The surface covered by this binder is one face of a β-sheet, plus the loops beside it, on the transcriptional coactivator p15 (PC4) C-terminal domain-containing protein from Ancylobacter. The strands present arginines and tyrosines with a few acids between them, and the loops add more basic side chains, prolines and a phenylalanine. The patch is therefore largely positive, with aromatic spots. PC4-family domains are best known for binding single-stranded DNA. The binder is a 92-residue helical minibinder. All structures and binding outcomes described here were computed by a model, and none was measured in the lab.

Target sequence: MTAPALPADVATIRKNARECLAVRLCEYEGRPYLDLRLIDAASGPRPQFTKRGVTLRPSLIGDLIAALQAAQERARELGLLDGEGAR

Starting binder sequence: SREERKEAREELEDVQMSVQSAIDYVRDELEHYGPGSRYLRRVLEFAERNKEILRELEERLDELSVREARRIIRRLDGVDDVIYRLIEEWQQ

Modelled complex:
Amino acid sequence: MTAPALPADVATIRKNARECLAVRLCEYEGRPYLDLRLIDAASGPRPQFTKRGVTLRPSLIGDLIAALQAAQERARELGLLDGEGAR
Amino acid sequence: SREERKEAREELEDVQMSVQSAIDYVRDELEHYGPGSRYLRRVLEFAERNKEILRELEERLDELSVREARRIIRRLDGVDDVIYRLIEEWQQ
């Protein structure tokens, strides 16, 4: 396996009509990191990065996943998801 | 302390990652909109200079007191915001 081609687009989540949340793996001098960033998808001919985002060491990705899974379960317990996505 | 120095190193790495994401964006803008743009090239030069300053700080991190190191790191923490703002001005 050759060296990974970074930055790598991993996922994009539509936030609203104008913005997406981009999930990317990036690198700084050979050191990988996760970038979570709002993208303006509506103002130009192609998506434009914004300053609104966070970077995370790869060692924290598992913690973030666990936290998001906990949030999803709590939202389910509170009934916040059933009314939104039932149909 | 050892814990405080670890925290300073983490803060530095966070700034380095943040600046790198901004650099990648400037390079992408140059590739797609204006390989001949003197403005974007100047923004990239600014960004690369600050990346080098951060690298030099990393090399010297153990030579500085923790207090001094953290003060310098926090002064550089806003460089990515400046880069994004300069790109936004160009896009107008």
């Amino acid at each position: 396996m050759t060296a990974p081609a970074l930055p790598a687009d991993v996922a994009t989540i539509r936030k609203n009509a104008r913005e997406c949340l981009a999930v990317r793996l990036c690198e700084y001098e050979g050191r990988p990191y996760l970038d979570l960033r709002l993208i303006d998808a509506a103002s130009g001919p192609r998506p434009q990065f914004t300053k609104r985002g966070v970077t995370l060491r790869p060692s924290l990705i598992g913690d973030l996943i666990a936290a998001l899974q906990a949030a999803q379960e709590r939202a389910r317990e509170l009934g916040l998801l059933d009314g939104e996505g039932a149909r | 302390s050892r814990e405080e120095r670890k925290e300073a190193r983490e803060e530095l790495e966070d700034v380095q990652m943040s600046v790198q994401s901004a650099i990648d964006y400037v390079r992408d803008e140059l590739e797609h909109y204006g390989p001949g743009s003197r403005y974007l090239r100047r923004v990239l030069e600014f960004a690369e200079r600050n990346k080098e300053i951060l690298r030099e700080l990393e090399e010297r991190l153990d030579e500085l007191s923790v207090r001094e190191a953290r003060r310098i790191i926090r002064r550089l923490d806003g460089v990515d915001d400046v880069i994004y703002r300069l790109i936004e001005e160009w896009q107008q």

In the starting model, helix 1 of the binder did most of the work. Its E13 and D14 formed salt bridges with the target's R57, and its D28 and E29 did the same with the target's R46. Between these charged ends, the binder's Q16, M17, Q20 and S21 ran along the target's Y28 and Y33, with M17 also touching T55. The binder's Y25 lay against Q48 and F49 of the target, and its Y33 against P45 and R46. Helix 2 contributed K51, beside the target's Y28 and E29, and E58, paired with the target's R31. On helix 4, the binder's Y84 covered the target's T50 and K51, R85 sat near that same K51, and Q91 touched Q48. This starting design was the first parent sequence.

The first variant carried Q20R/Y33R/E58S. It was strongly disfavored by the calculation. In the parent sequence, the binder's Q20 rested against the target's Y28 and Y33, its Y33 contacted P45 and R46 and hydrogen-bonded to R46, and its E58 paired with R31. The model gave no reliable placement for the variant, so its new contacts are unknown. A likely factor is charge: two arginines were added and an acid removed opposite a surface already rich in arginine. The three mutations were not separated, and the parent sequence stayed in place.

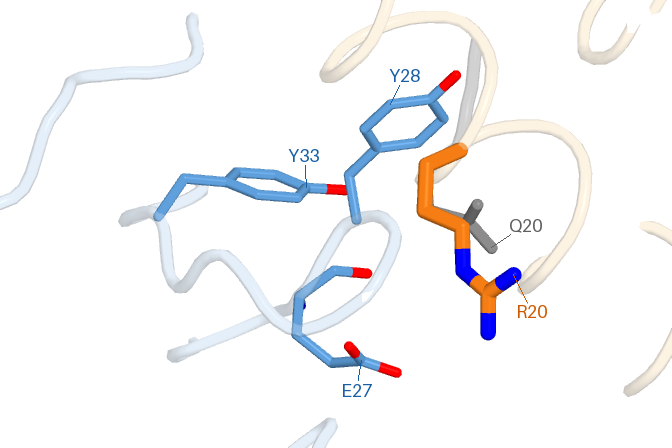
Close-up of Q20R, laid onto the earlier design's pose, with the old side chain in gray, the new one in orange and the target's E27, Y28 and Y33 in blue. Dashes in these pictures mark polar contacts in a single prediction; the discussion ignores those that don't recur across predictions.

Next came Q16L/M17R/Y33F, all on helix 1. This variant was predicted to bind far worse. Before the change, the binder's Q16 hydrogen-bonded to the target's Y28, M17 lay against Y33 and T55, and Y33 held R46 through both its ring and a hydrogen bond. No dependable pose came back for the variant. M17R probably hurt by putting a positive charge where a nonpolar side chain had been, close to the target's own arginines, but the other two mutations may have contributed. The parent sequence was kept.

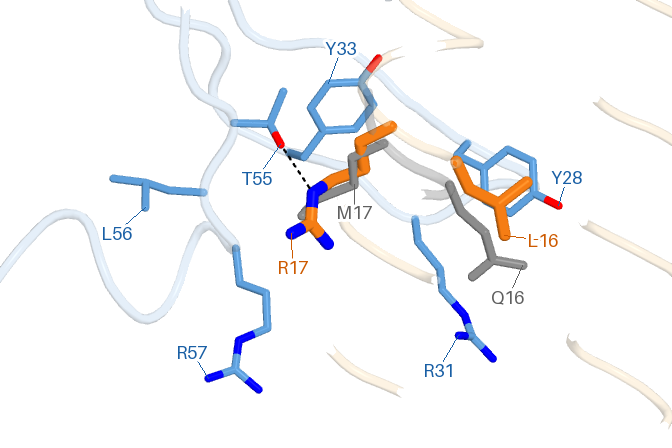
Close-up of M17R and Q16L, with the target's Y28, R31, Y33, T55, L56 and R57.

The variant D28E/E29N/E58N altered three acids of the binder. Predicted affinity was far lower. D28 and E29 had both paired with the target's R46, and E58 with its R31. D28E kept its negative charge, while the two asparagines gave theirs up. Weaker charge pairing with R46 and R31 is the plainest explanation, though the model offered no trustworthy pose to check it against. The parent sequence did not change.

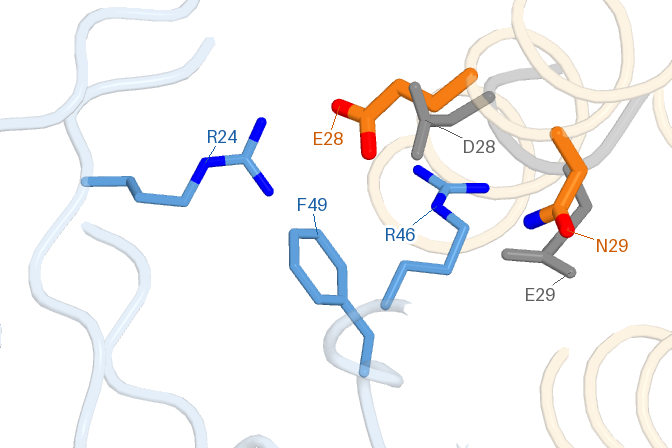
Close-up of D28E and E29N, with the target's R24, R46 and F49.

D28H/E29M/Y33F concentrated on the part of helix 1 that faces the target's R46. The variant underperformed the parent sequence in silico, by a plain margin. All three original side chains had engaged R46: D28 and E29 by salt bridges, Y33 by ring contact and a hydrogen bond. Again the variant's pose was too uncertain to read. The mutations removed both acids and a hydroxyl group, which probably left R46 poorly satisfied, but their separate shares cannot be told. The parent sequence was retained.

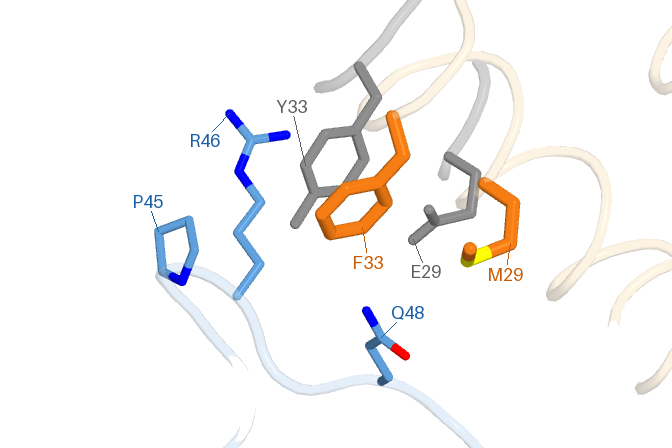
Close-up of Y33F and E29M, with the target's P45, R46 and Q48.

R85Q was a single mutation on helix 4. It was predicted to be neutral. The binder's R85 had sat near the target's K51, two positive charges close together, and Q85 made only marginal contact with that lysine. Glutamine removed the repulsion but brought no opposite charge, which may be why little changed. R85 therefore stayed in the parent sequence.

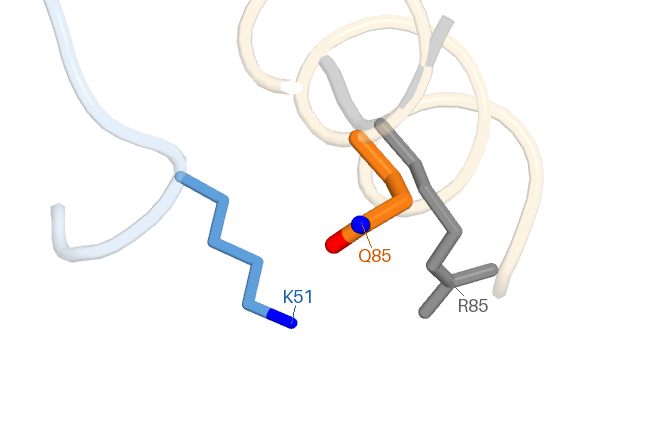
Close-up of R85Q, with the target's K51.

M17F/Y84W enlarged one side chain on helix 1 and another on helix 4. The pair was favored by the calculation, and both mutations were carried into a new parent sequence. F17 kept the old contacts with the target's Y33 and T55, including the backbone hydrogen bond to Y33, and added contact with Y28. W84 still covered T50 and K51 and now reached R37 and F49 as well. Elsewhere, the binder's E13 gained a salt bridge with R31, D81 gained one with K51, and the side chain of Q91 hydrogen-bonded to the backbone of F49, while Y25 lost its contact with Q48. Larger aromatic surfaces probably helped, but the gain belongs to the pair.

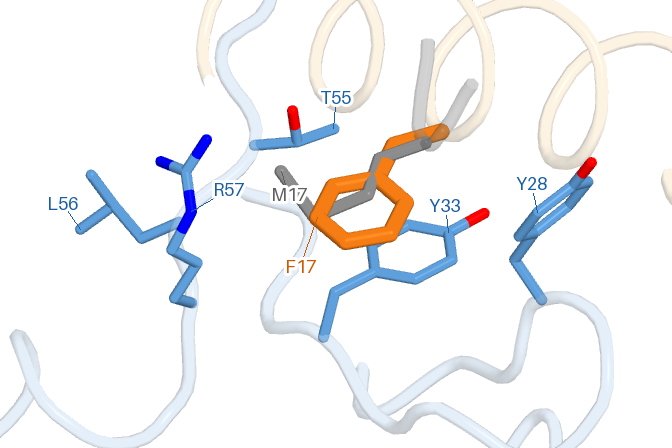
Close-up of M17F, with the target's Y28, Y33, T55, L56 and R57.

E13K/Y25L/Q91N touched three separate points of the interface. Together they were predicted to be severely deleterious. In the parent sequence, the binder's E13 paired with the target's R31 and R57, Y25 lay against F49, and Q91 touched Q48 and hydrogen-bonded to the backbone of F49. The variant had no pose firm enough to interpret. E13K is a likely contributor, since it set a positive charge against two arginines, but no mutation was tested alone. The parent sequence remained as it was.

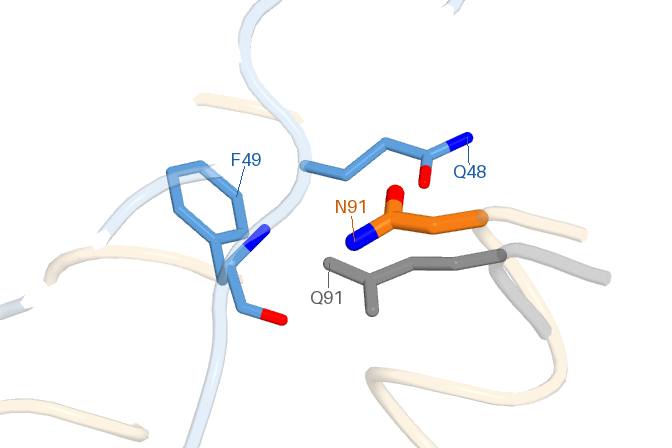
Close-up of Q91N, with the target's Q48 and F49.

D14Q/Y33Q/K51H followed, two changes on helix 1 and one on helix 2. The variant was strongly disfavored by the calculation. Q14 exchanged a salt bridge with the target's R57 for a hydrogen bond to T55. Q33 lost the tyrosine's contact with R46 and found no stable partner. H51 still touched Y28 but gave up the contact and salt bridge that the binder's K51 had made with the target's E29. Loss of the aromatic ring at R46 may have mattered, yet these contacts do not fully account for so large a drop. The parent sequence was kept.

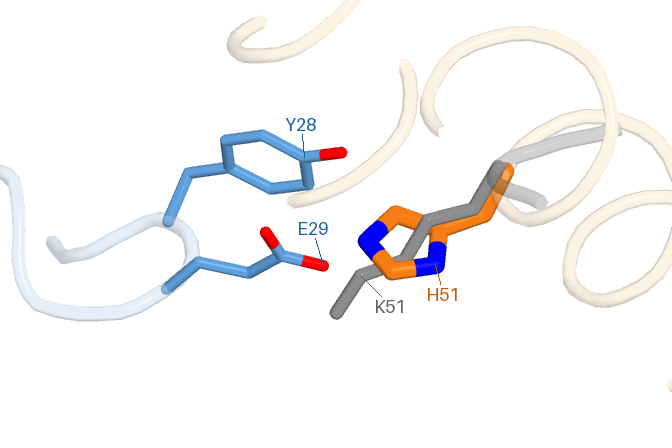
Close-up of K51H, with the target's Y28 and E29.

The variant Q20W/E29R was also built on helix 1. It was predicted to bind far worse. The binder's Q20 had rested against the target's Y28 and Y33, and its E29 had paired with R46. No clear pose emerged for the replacements. E29R turned an attraction to R46 into a likely repulsion, while the effect of the bulky W20 cannot be judged separately. Neither mutation was adopted.

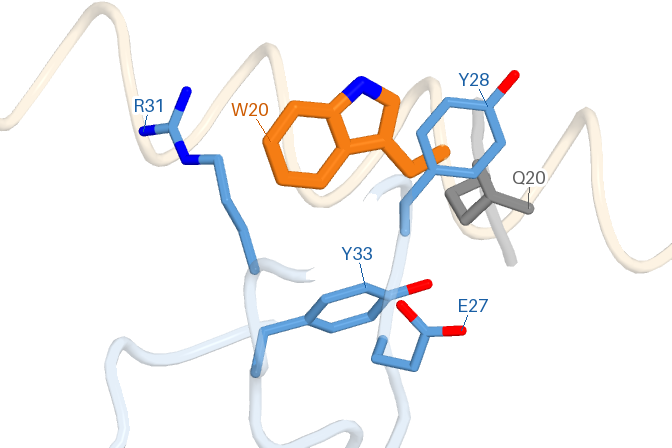
Close-up of Q20W, with the target's E27, Y28, R31 and Y33.

F17L was tested alone. Predicted affinity was far lower. F17 had touched the target's Y28, Y33 and T55, with its backbone hydrogen-bonded to Y33. Leucine is nonpolar too, but it is smaller and has no aromatic ring, so it probably covered the two tyrosines less well. The model was not confident where the variant sat, and the size of the drop remains unexplained. F17 stayed.

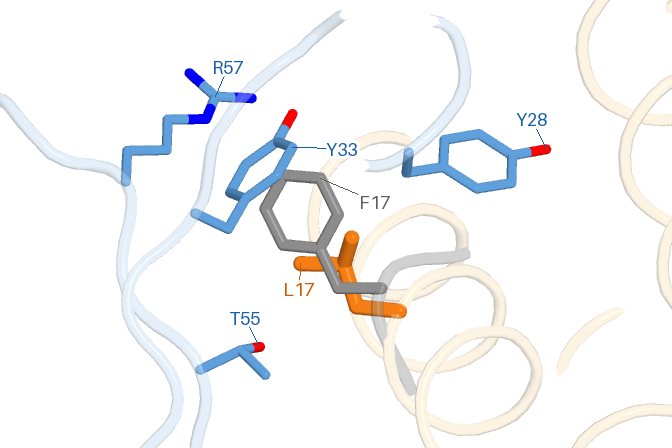
Close-up of F17L, with the target's Y28, Y33, T55 and R57.

D14N, another single mutation, removed one negative charge from helix 1. The calculation put it level with the parent sequence. D14 had formed a salt bridge with the target's R57, whereas N14 only grazed T55. The binder's E10 also lost its contact with R57, and R55 its salt bridge with the target's E29. Since all this cost nothing overall, the D14 salt bridge probably contributed little. D14 was retained.

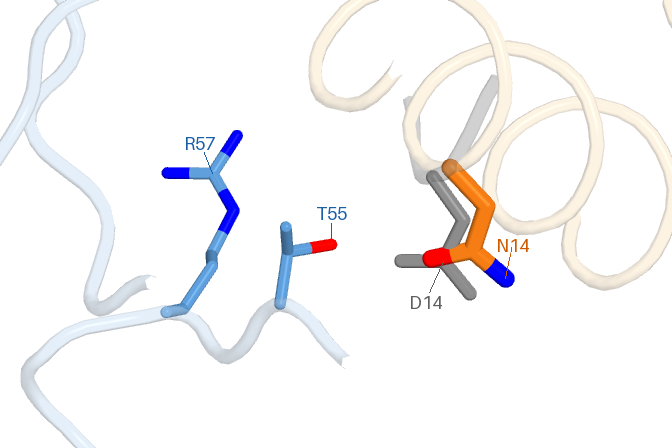
Close-up of D14N, with the target's T55 and R57.

S21T added a single methyl group on helix 1. It outperformed the parent sequence in silico and became part of the next one. S21 had hydrogen-bonded to the target's Y33 through its backbone and to Y33 and D35 through its side chain. T21 kept both kinds of hydrogen bond to Y33, dropped the one to D35 and gained contact with R37. Threonine keeps the hydroxyl and adds nonpolar surface, which may explain the benefit.

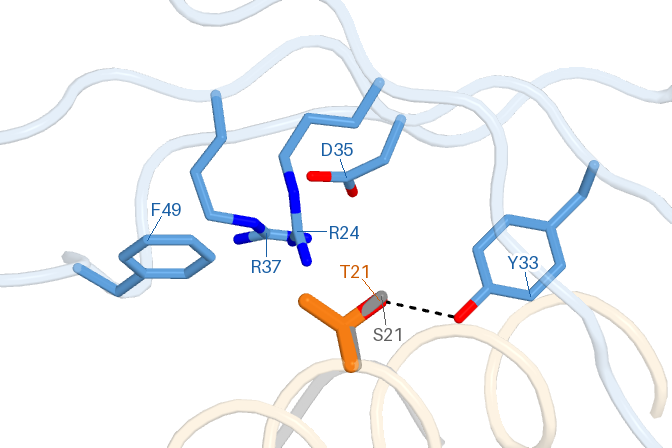
Close-up of S21T, with the target's R24, Y33, D35, R37 and F49.

R85D returned to helix 4 and reversed the charge at that position. It was predicted to be beneficial, and D85 entered the parent sequence. R85 had no lasting contact with the target by this stage, while D85 formed a salt bridge with the target's K51. T21 lost its contact with R37 at the same time. Opposite charges attract, so the new pairing is the likely source of the gain.

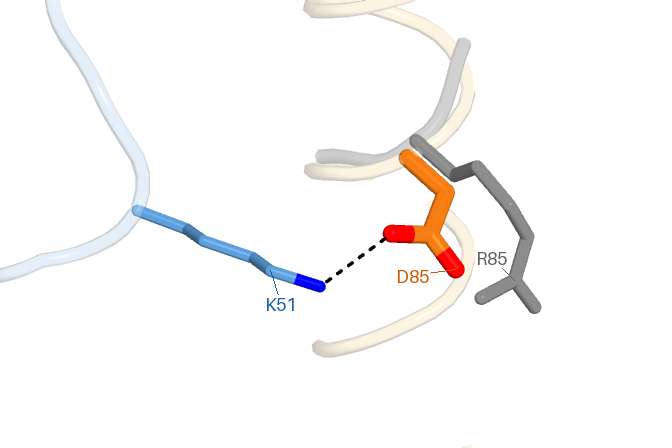
Close-up of R85D, with the target's K51.

Y25K/D85E/Q91I combined one mutation on helix 1 with two on helix 4. The variant was predicted to bind far worse. K25 replaced ring contact with the target's F49 by hydrogen bonds to Q48 and to the backbone of F49. E85 lost the salt bridge with K51, and I91 lost every contact that Q91 had made with Q48 and F49. The binder's E29 and Y33 also let go of R46, and W84 of R37. New contacts by F17, T21 and E88 did not compensate. Losing both aromatic and polar contacts probably explains the result, with no single mutation to blame. The parent sequence was unchanged.

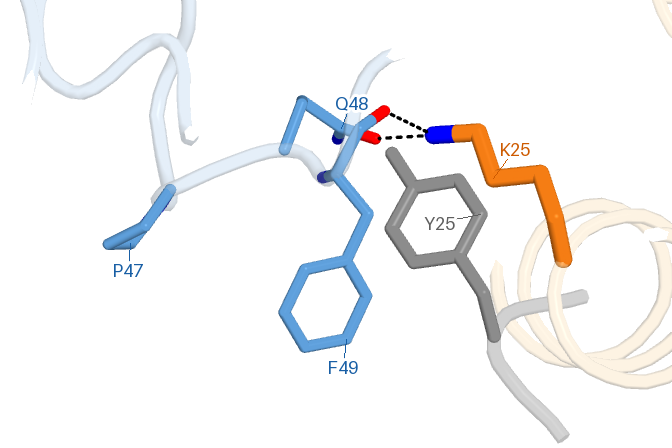
Close-up of Y25K, with the target's P47, Q48 and F49.

E11T/D14N/K51D spanned helices 1 and 2. Its predicted affinity was about equal to that of the parent sequence. Neither E11 nor T11 held a stable contact, and position 14 made only marginal ones before and after. D51 lost the contact that the binder's K51 had made with the target's E29 but stayed against Y28 and hydrogen-bonded to it. The binder's R55 moved in against Y28 and E29, T21 touched R37, and E10 left R57. These gains may have offset the losses. None of the mutations was carried forward.

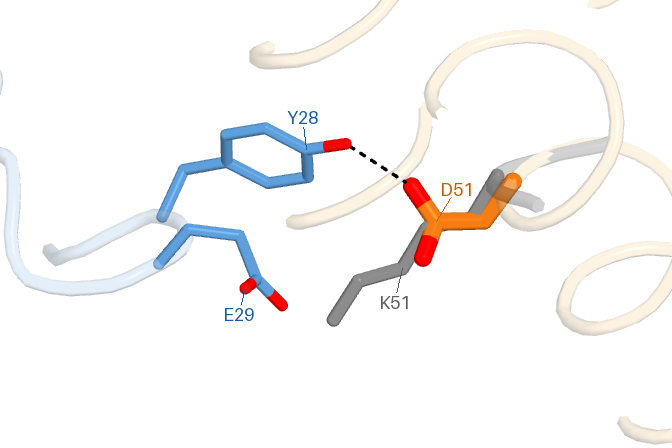
Close-up of K51D, with the target's Y28 and E29.

F17G/D24E emptied one position on helix 1 and lengthened an acid at another. The variant was disfavored by the calculation. G17 kept the backbone hydrogen bond to the target's Y33 but lost the side-chain contacts with Y28, Y33 and T55. E24 gained a salt bridge with the target's R24, and T21 reached R37 and F49, while E13 now touched R31 without the salt bridge. Glycine has no side chain to cover the tyrosines, which probably outweighed the new charge pair. The parent sequence kept F17 and D24.

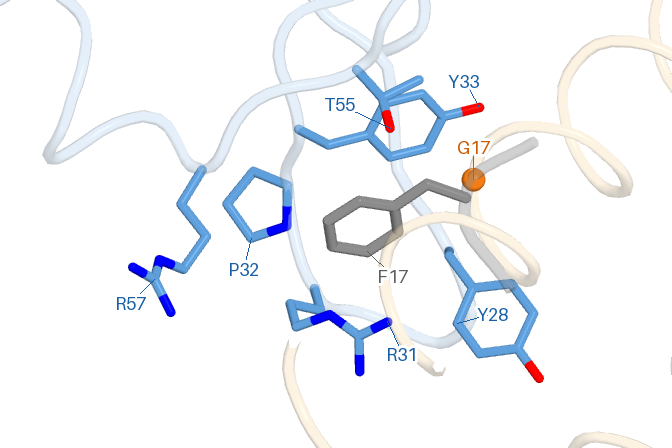
Close-up of F17G, with the target's Y28, R31, P32, Y33, T55 and R57.

E10Y/H32Y/R38E placed two tyrosines on helix 1 and an acid on helix 2. The variant was predicted to bind better, and all three mutations were adopted. Y10 rested against the target's R57, as E10 had. Y32 stayed against R46 but without the hydrogen bond H32 had made. Position 38 had no stable contact before or after. F17 also gained contact with R57, and W84 with F49. Tyrosine rings can lie well against arginine side chains, a plausible reason for the gain, though the three mutations were not separated.

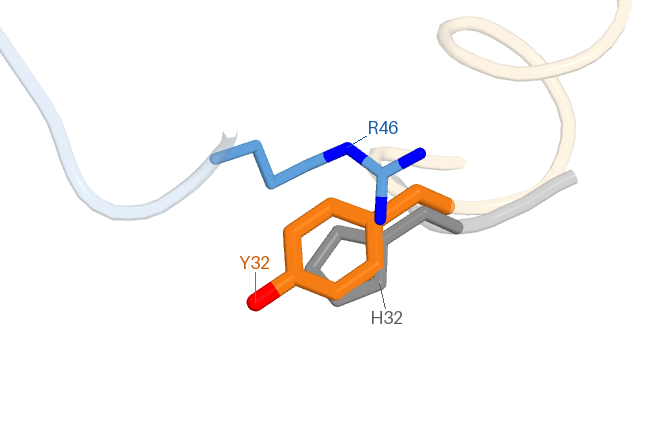
Close-up of H32Y, with the target's R46.

That last parent sequence was the best design overall. It carried E10Y/M17F/S21T/H32Y/R38E/Y84W/R85D relative to the start, and its predicted affinity was far higher. The model was confident in its interface.

Final binder sequence: SREERKEARYELEDVQFSVQTAIDYVRDELEYYGPGSEYLRRVLEFAERNKEILRELEERLDELSVREARRIIRRLDGVDDVIWDLIEEWQQ

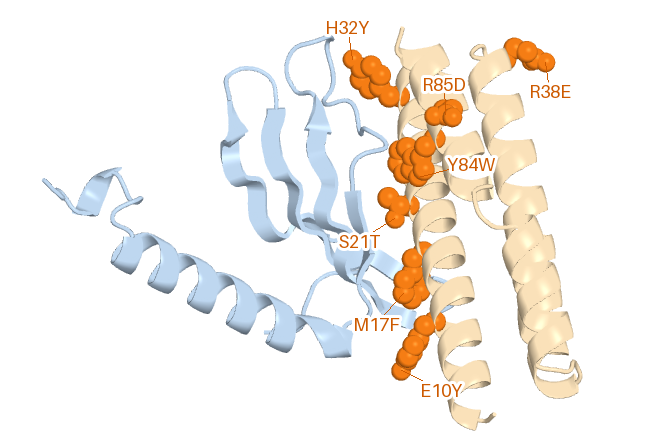
The whole complex, with the target in pale blue, the binder in pale orange and the side chains that differ from the starting design as orange spheres.

Taken together, the predictions favor a binder that lays an aromatic, partly acidic helix across the target's Y28 and Y33. Position 17 is central and favors phenylalanine: leucine alone was far worse, and glycine and arginine failed in combinations. Threonine suits position 21, where it keeps its hydrogen bonds to the target's Y33. Toward the target's R46, the predictions favor keeping D28, E29 and Y33, with an aromatic at 32; every variant that changed the first three lost ground, though always in combination. E13 and E58 are best kept acidic to face R31. On helix 4, tryptophan at 84 covers F49, T50 and K51, and aspartate at 85 pairs with K51; glutamine at 85 had been neutral in place of the original arginine. Q20, Y25 and Q91 also look worth keeping, on evidence from combined mutations only. Position 14 is tolerant, and 51 may be, since K51D was neutral in company while K51H sat in a failed combination. The main thing to avoid is added positive charge facing the target's R31, R46, R57 or K51, followed by loss of the side chain that covers its two tyrosines.